# Nanobody edits against a Halochromatium restriction endonuclease domain-containing protein

The target is a restriction endonuclease domain-containing protein from Halochromatium sp.

Target sequence: MLSDLDGDLGSVLQERFALLNQRHSFKPGDLVCWKPGLKNRRVPAYGNPAVVLEVLEAPITDGETESGSTYFREPLSLVLGLFWDREPGRGDFVAFHFDGRRFEPFEPERA

Starting nanobody, numbered sequentially rather than by an antibody scheme: DVQLQESGGGLVQAGGSLRLSCAASGSISDFDMMGWWRQAPGKEREFVARIYIGGSTDLADSVKGRFTISIDSAENTLALQMNRLKPEDTAVYYCFAYADHDYWGQGTQVTVSS

Predicted structure:
């Protein structure tokens, strides 16, 4: 189950924590992608860009009321635009909320 | 696993209105997006409307100004208000939700008579 991770699990966990805490300043129009090992949604895939649509000063968080407790309580600080990956609707431009701490700048190579 | 159940379909005269509801077995606030798709006989399933966490929406051009998508957090339901219905809106309407997986309802028939 965890056999695919390199190195000591404790060291890998500490590396992920450090990476999560490495903050980037994003602005609308920036291209971003998942930080290594921190992807927690199906889309976008690792290595695929998304575009920043909005940076939220007040992140959306679940569980601030007695109703609507959720399994995922992370602060959602970015709205990212990206393309849907499956039929029906493959190629639709969708706009999801994400935890901005999980993303880093996407550096496309020029052809 | 999350289960989605549509209700509110039926037969209606052209120009009339229907309100579809979709109940989720889990908390609706756990989804990044919910929406409605429809399928007429002999056609592929087509997008109708979606609503994202945070409240923004997309609607298909063919239904803009006539349909409204909304979430009722207190009732834990997704709704589609369909006004000024046309025979071309006749289809099976499917509830859709996305978080870690894609979830589809069983569909509810909407039939618009002339």
């Amino acid at each position: 189950m965890l056999s695919d991770l390199d190195g000591d699990l404790g060291s890998v966990l500490q590396e992920r924590f450090a990476l999560l805490n490495q903050r980037h300043s994003f602005k609308p129009g920036d291209l971003v992608c998942w930080k290594p090992g921190l992807k927690n949604r199906r889309v976008p895939a690792y290595g695929n860009p998304a575009v920043v649509l909005e940076v939220l000063e007040a992140p959306i968080t679940d569980g601030e009321t007695e109703s609507g407790s959720t399994y995922f309580r992370e602060p959602l600080s970015l709205v990212l635009g990206l393309f849907w990956d499956r039929e029906p609707g493959r190629g639709d431009f969708v706009a999801f909320h994400f935890d901005g701490r999980r993303f880093e700048p996407f550096e496309p190579e020029r052809a | 696993d999350v289960q989605l159940q549509e209700s509110g379909g039926g037969l209606v005269q052209a120009g009339g209105s229907l309100r579809l509801s979709c109940a989720a077995s889990g908390s609706i606030s756990d989804f990044d997006m919910m929406g409605w798709w429809r399928q007429a006989p002999g056609k592929e399933r087509e997008f109708v409307a979606r609503i994202y966490i945070g409240g923004s929406t997309d609607l298909a051009d063919s239904v803009k100004g006539r349909f409204t998508i909304s979430i009722d957090s207190a009732e834990n339901t997704l709704a589609l208000q369909m006004n000024r219905l046309k025979p071309e809106d006749t289809a099976v309407y499917y509830c859709f939700a996305y978080a870690d997986h894609d979830y589809w309802g069983q569909g509810t028939q909407v039939t618009v008579s002339s």

All structures and binding outcomes here are computed predictions, not experimental measurements.

## The target strand around A95 and its neighbours

The first candidate changes binder Y to T at position 52 in CDR2 and D to N at position 102 in CDR3. Y52 lies against target V94, A95 and F96, and D102 forms a salt bridge with target R42. Predicted affinity rises, and this candidate becomes the current lead. T52 hydrogen-bonds to the target's A95 backbone, and N102 to its E87 backbone. The pose shifts, moving binder D32's salt bridge from target R41 to R42. The backbone bonds may explain the gain, but neither edit is isolated.

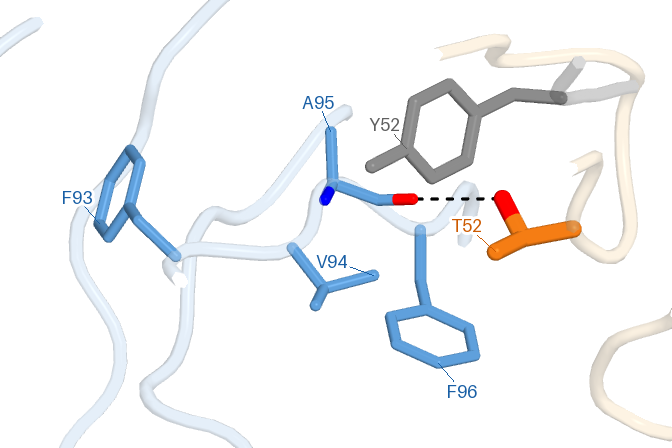
Y to T at position 52, with the old side chain gray, the new one orange and target F93 to F96 blue. Only one of the repeated predictions is pictured each time, with dashes for its possible hydrogen bonds; some don't hold up in repeat predictions, and the text doesn't count them.

The next edits are D to G at position 32 in CDR1 and S to I at position 56 in CDR2. D32 pairs with target R42, while S56 touches target A95 and hydrogen-bonds to H97. Binding probably deteriorates sharply, and no reliable pose emerges. Neither new side chain can make the polar interaction it replaces, which may account for the loss.

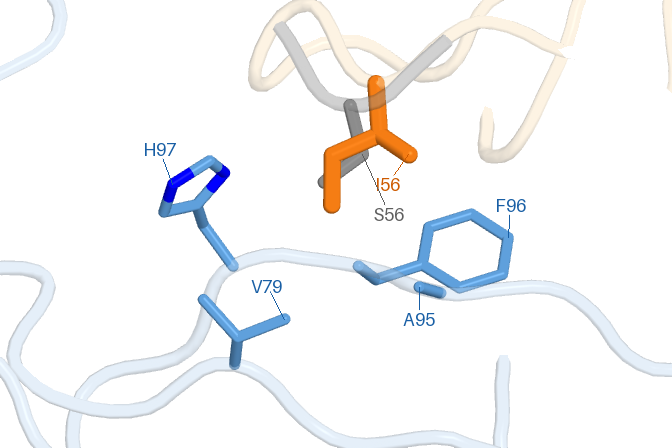
S to I at position 56, near target V79, A95, F96 and H97.

Another candidate changes only S to W at position 56, from the same contacts with target A95 and H97. This appears to leave affinity higher, and W56 joins the current lead. The indole rests on target V94 and A95. Covering this nonpolar patch is probably worth more than serine's hydrogen bond.

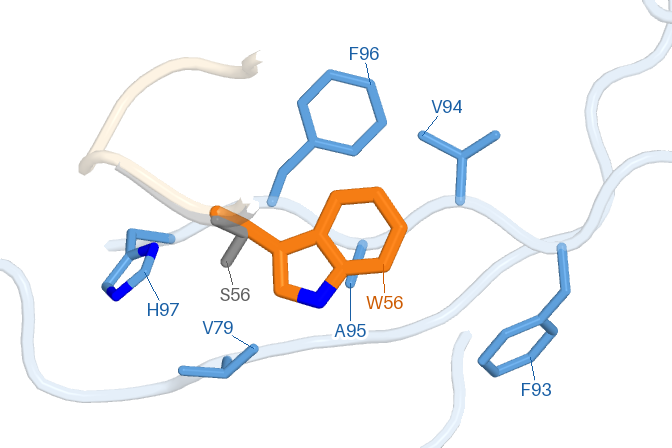
S to W at position 56, beside target V79 and F93 to H97.

T to R at position 52 comes with Y to L at position 98 in CDR3. T52 bonds to the target's A95 backbone and touches its F96. Y98 lies against target R42, W84 and R86, hydrogen-bonding to R86. The prediction is a much worse binder, without a credible pose. Arginine may fit poorly against the strand, and leucine lacks a flat face for the target's arginines and tryptophan.

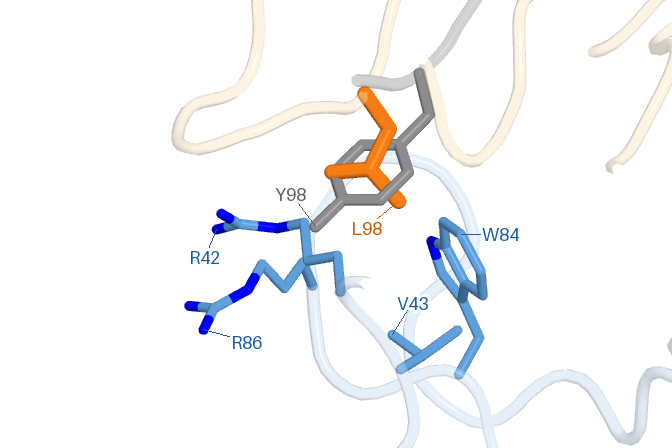
Y to L at position 98, among target R42, V43, W84 and R86.

The following candidate combines T to K at position 52 with W to I at position 56, both of which contact target A95 in the current lead. The computed consequence is greatly weakened binding, and the binder cannot be placed reliably. Losing both threonine's short-range hydrogen bond and the broad indole is a plausible cause.

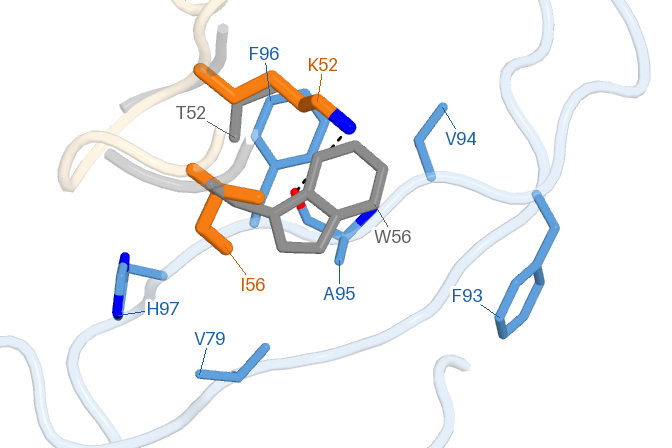
W to I at position 56 and T to K at position 52, along target F93 to H97.

## Around target R41, R42 and H97

M to S at position 33 is paired with I to Q at position 53. M33 touches target W84, while I53 touches target R41 and shares a backbone-to-backbone hydrogen bond with H97. This candidate is flagged as probably far looser than the current lead, with its placement unresolved. Both edits make a nonpolar side chain polar, which may sacrifice useful packing.

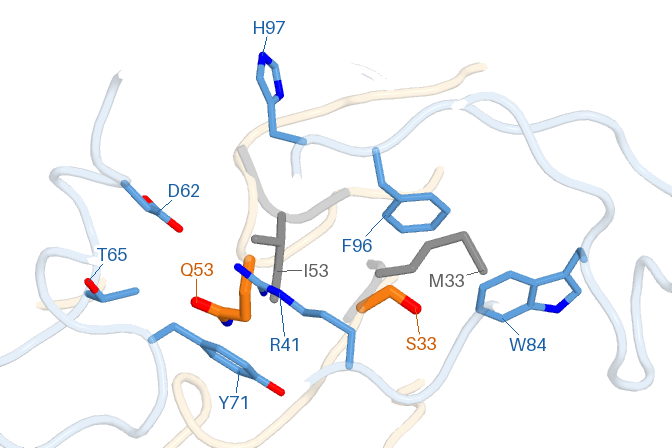
I to Q at position 53 and M to S at position 33, near target R41, W84 and H97.

A single edit, D to S at position 32, acts on the binder's salt bridge with target R42. Modelled affinity falls. S32 only grazes target F96, and binder D30 loses its backbone hydrogen bond to R42. The negative charge probably helps hold CDR1 against this basic loop.

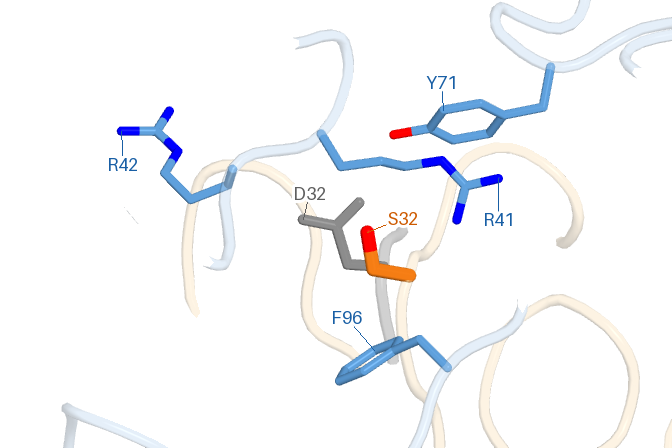
D to S at position 32, near target R41, R42 and F96.

The next edit is G to S at position 54, where glycine lightly brushes target I60, L76 and H97. Binding probably deteriorates a great deal. S54 makes hydrogen bonds to target H97, and binder D100 gains a salt bridge with R42. However, binder I53 loses both its backbone bond to H97 and its contact with R41. The added side chain seems to disturb how CDR2 sits on the strand, at a cost the new bonds do not repay.

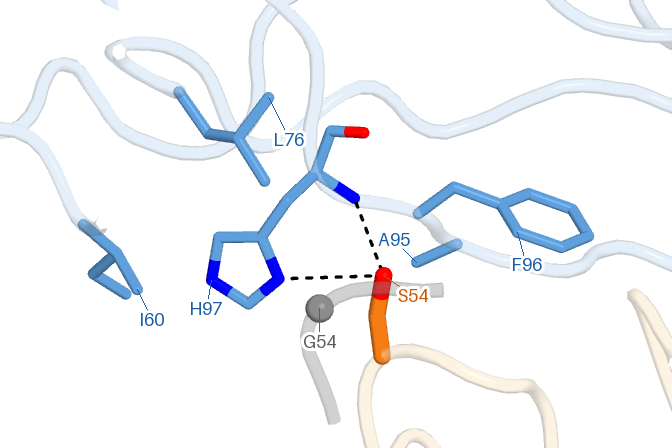
G to S at position 54, near target I60, L76 and H97.

## The CDR loops between target L76, R86 and the strand

T to R at position 52 returns, with A to V at position 99. T52 holds the target's A95 backbone, and A99 just reaches target R42. Predicted affinity ends up far lower, with no dependable pose. Every candidate so far with a long, basic residue at 52 has fared this way, which casts suspicion on arginine without clearing valine.

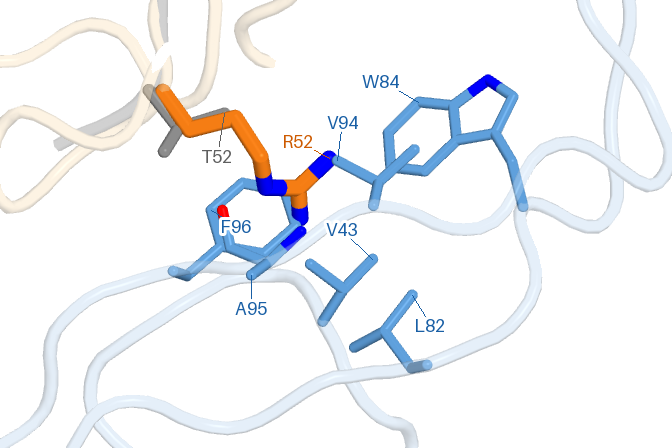
T to R at position 52, laid onto the earlier design's pose beside target W84, V94, A95 and F96.

From the same contacts, another candidate changes T to S at position 52 and A to G at position 99. The model indicates a worse binder. S52 keeps threonine's contacts, and the G99 backbone bonds to target R86. Binder D32 gains a salt bridge with R86, while Y98 trades its hydrogen bond to R86 for one to W84 and leaves R42. These exchanges do not clearly explain the decline.

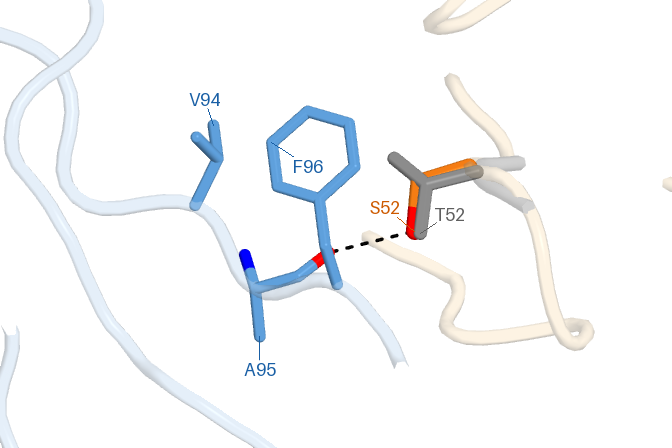
T to S at position 52, beside target V94, A95 and F96.

D to R at position 32 is combined with I to V at position 53. D32 pairs with target R42, and I53 contacts target R41 and H97. The expected consequence is severely weakened binding, and no pose can be trusted. Repulsion between the new arginine and the target's arginines is a likely cause, though the shorter valine may contribute.

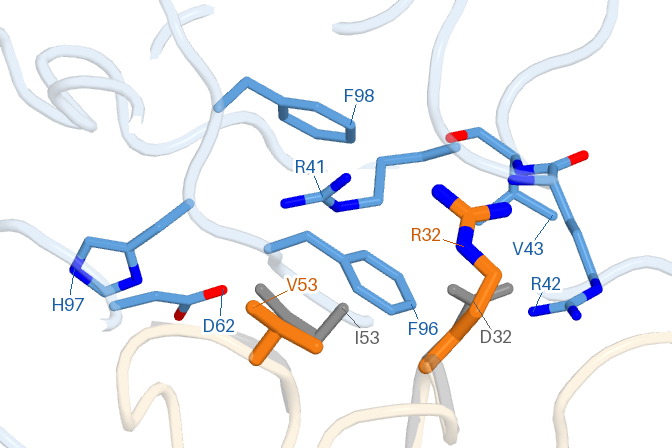
D to R at position 32 and I to V at position 53, laid onto the earlier design's pose near target R41, R42 and H97.

G to Y at position 54 accompanies F to I at position 96. G54 skims target I60, L76 and H97, and the binder's F96 rests on target P88. This candidate is probably looser than the current lead. I96 still meets P88, while Y54 lies against all of glycine's neighbours and hydrogen-bonds to target D62. Yet binder T52 and I53 lose their bonds to the target backbone. Tyrosine, like serine, may unseat CDR2, although size alone cannot be the explanation, since the serine candidate fares worse.

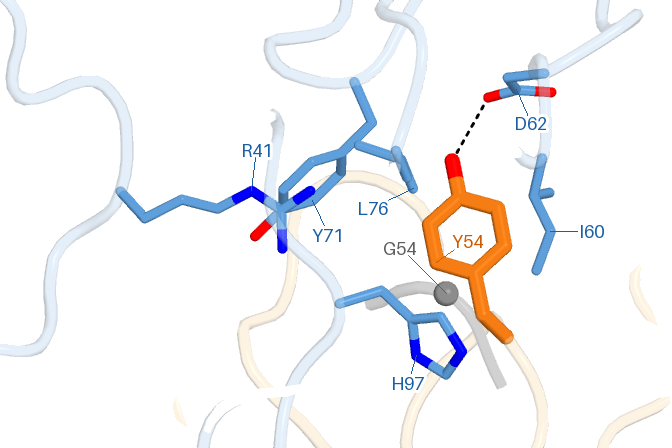
G to Y at position 54, among target I60, D62, L76 and H97.

## The target surfaces at V94, W84 and R41

The binder is next modified through W to I at position 56 alone, where tryptophan covers target V94 and A95. Its predicted affinity falls. I56 touches target V79, A95, F96 and H97 but misses V94, suggesting that where a side chain reaches matters more than how many residues it meets.

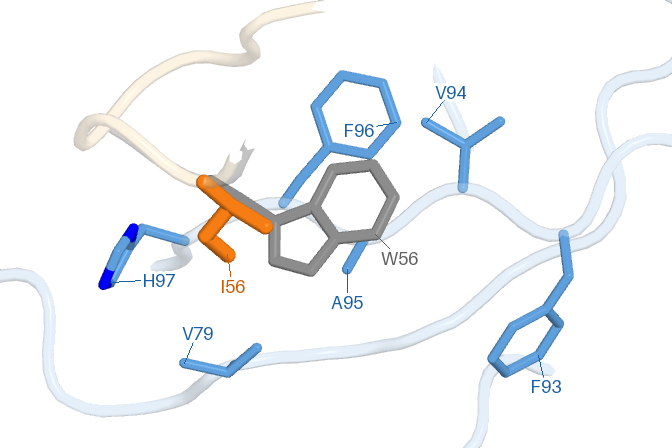
W to I at position 56, beside target V79 and F93 to H97.

T to Q at position 52 and W to S at position 56 both alter residues that contact the target strand at A95. Binding probably deteriorates markedly. The pose shifts, with Q52 bonding to the target's H97 backbone and S56 to that of A95, while binder I53 loses its own bond to H97. Hydrogen bonds gained at target R41 and R42 apparently cannot offset the altered alignment and missing indole.

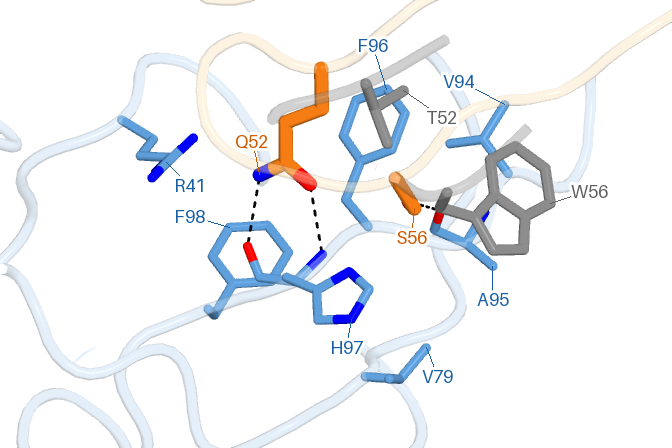
W to S at position 56 and T to Q at position 52, along target V94 to F98.

I to Y at position 53 comes with Y to W at position 98. I53 contacts target R41 and H97, and Y98 contacts target R42, W84 and R86. The pair would seem to leave affinity higher, and both enter the current lead. Y53 keeps isoleucine's contacts and extends to target L76. W98 gives up the hydrogen bond to R86 but also reaches V43. Binder D32 adds a salt bridge with R41, and M33 now touches V94. Broader aromatic coverage is a plausible reason, though the credit cannot be divided between the edits.

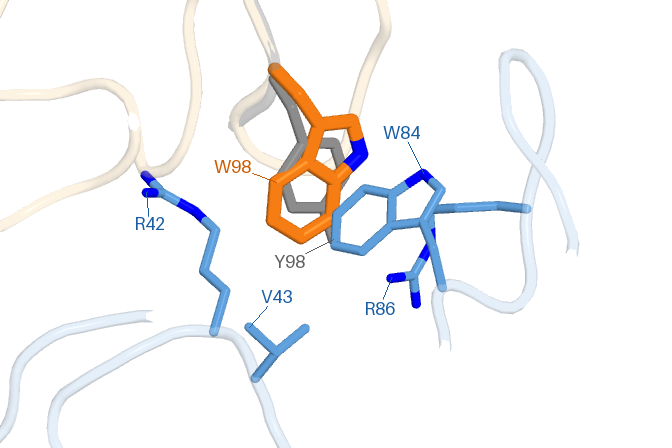
Y to W at position 98, among target R42, V43, W84 and R86.

W to V at position 56 revisits the contact with target V94 and A95. The result is a predicted worse binder. V56 touches target A95, F96 and H97 but, like isoleucine, misses V94. Binder Y53 gains a hydrogen bond to R41 as D32 loses its salt bridge there. A small branched side chain again seems a poor substitute for the indole.

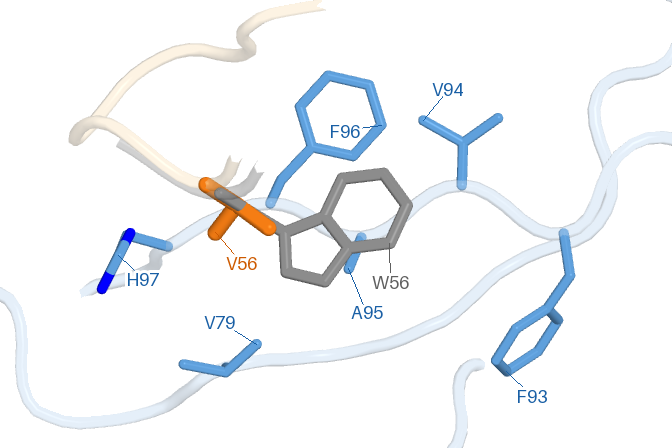
W to V at position 56, beside target V79 and F93 to H97.

R to E at position 50 is paired with Y to F at position 53. R50 forms a salt bridge with target D92 and touches V94, while Y53 contacts target R41, L76 and H97. The computed consequence is drastically weakened binding, with no convincing pose. Placing an acid opposite D92 is the likelier cause, as phenylalanine keeps the ring, but the edits are not separated.

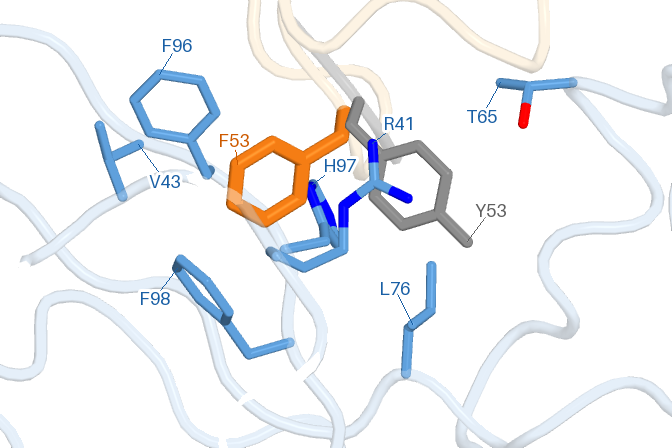
Y to F at position 53, laid onto the earlier design's pose near target R41, L76 and H97.

## The interface as a whole

The best design carries T52, Y53, W56, W98 and N102 in place of the starting residues. It is predicted to bind far better than the starting nanobody, and its interface is modelled with confidence.

Final sequence: DVQLQESGGGLVQAGGSLRLSCAASGSISDFDMMGWWRQAPGKEREFVARITYGGWTDLADSVKGRFTISIDSAENTLALQMNRLKPEDTAVYYCFAWADHNYWGQGTQVTVSS

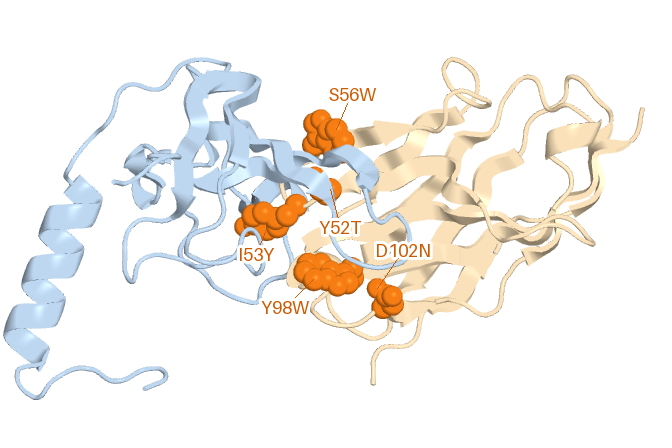
The final complex, with the target pale blue, the binder pale orange and side chains that differ from the start as orange spheres.

The predictions favor a CDR2 that stays aligned with the target strand. Binder T52 bonds to the A95 backbone, G54 leaves room for the backbone at 53 to pair with H97, and W56 covers V94 and A95. They also favor large aromatics at binder 53 and 98, against target R41 and L76 and the surface around W84, although these are supported only as a pair.

Charge should complement the target, with binder D32 facing R41 and R42, D100 facing R42, and R50 facing D92. Binder N102 bonds to the target's E87 backbone, M33 contacts W84 and V94, and W37, F96 and W104 gather around target P88.

The single edits argue against removing the acid at binder 32, adding serine at 54 or shrinking the tryptophan at 56. Paired edits give less direct warnings against R, K or Q at 52, tyrosine at 54 and charge reversal at 32 or 50. Throughout, new hydrogen bonds do not make up for a predicted loss of CDR2's backbone pairing with target H97.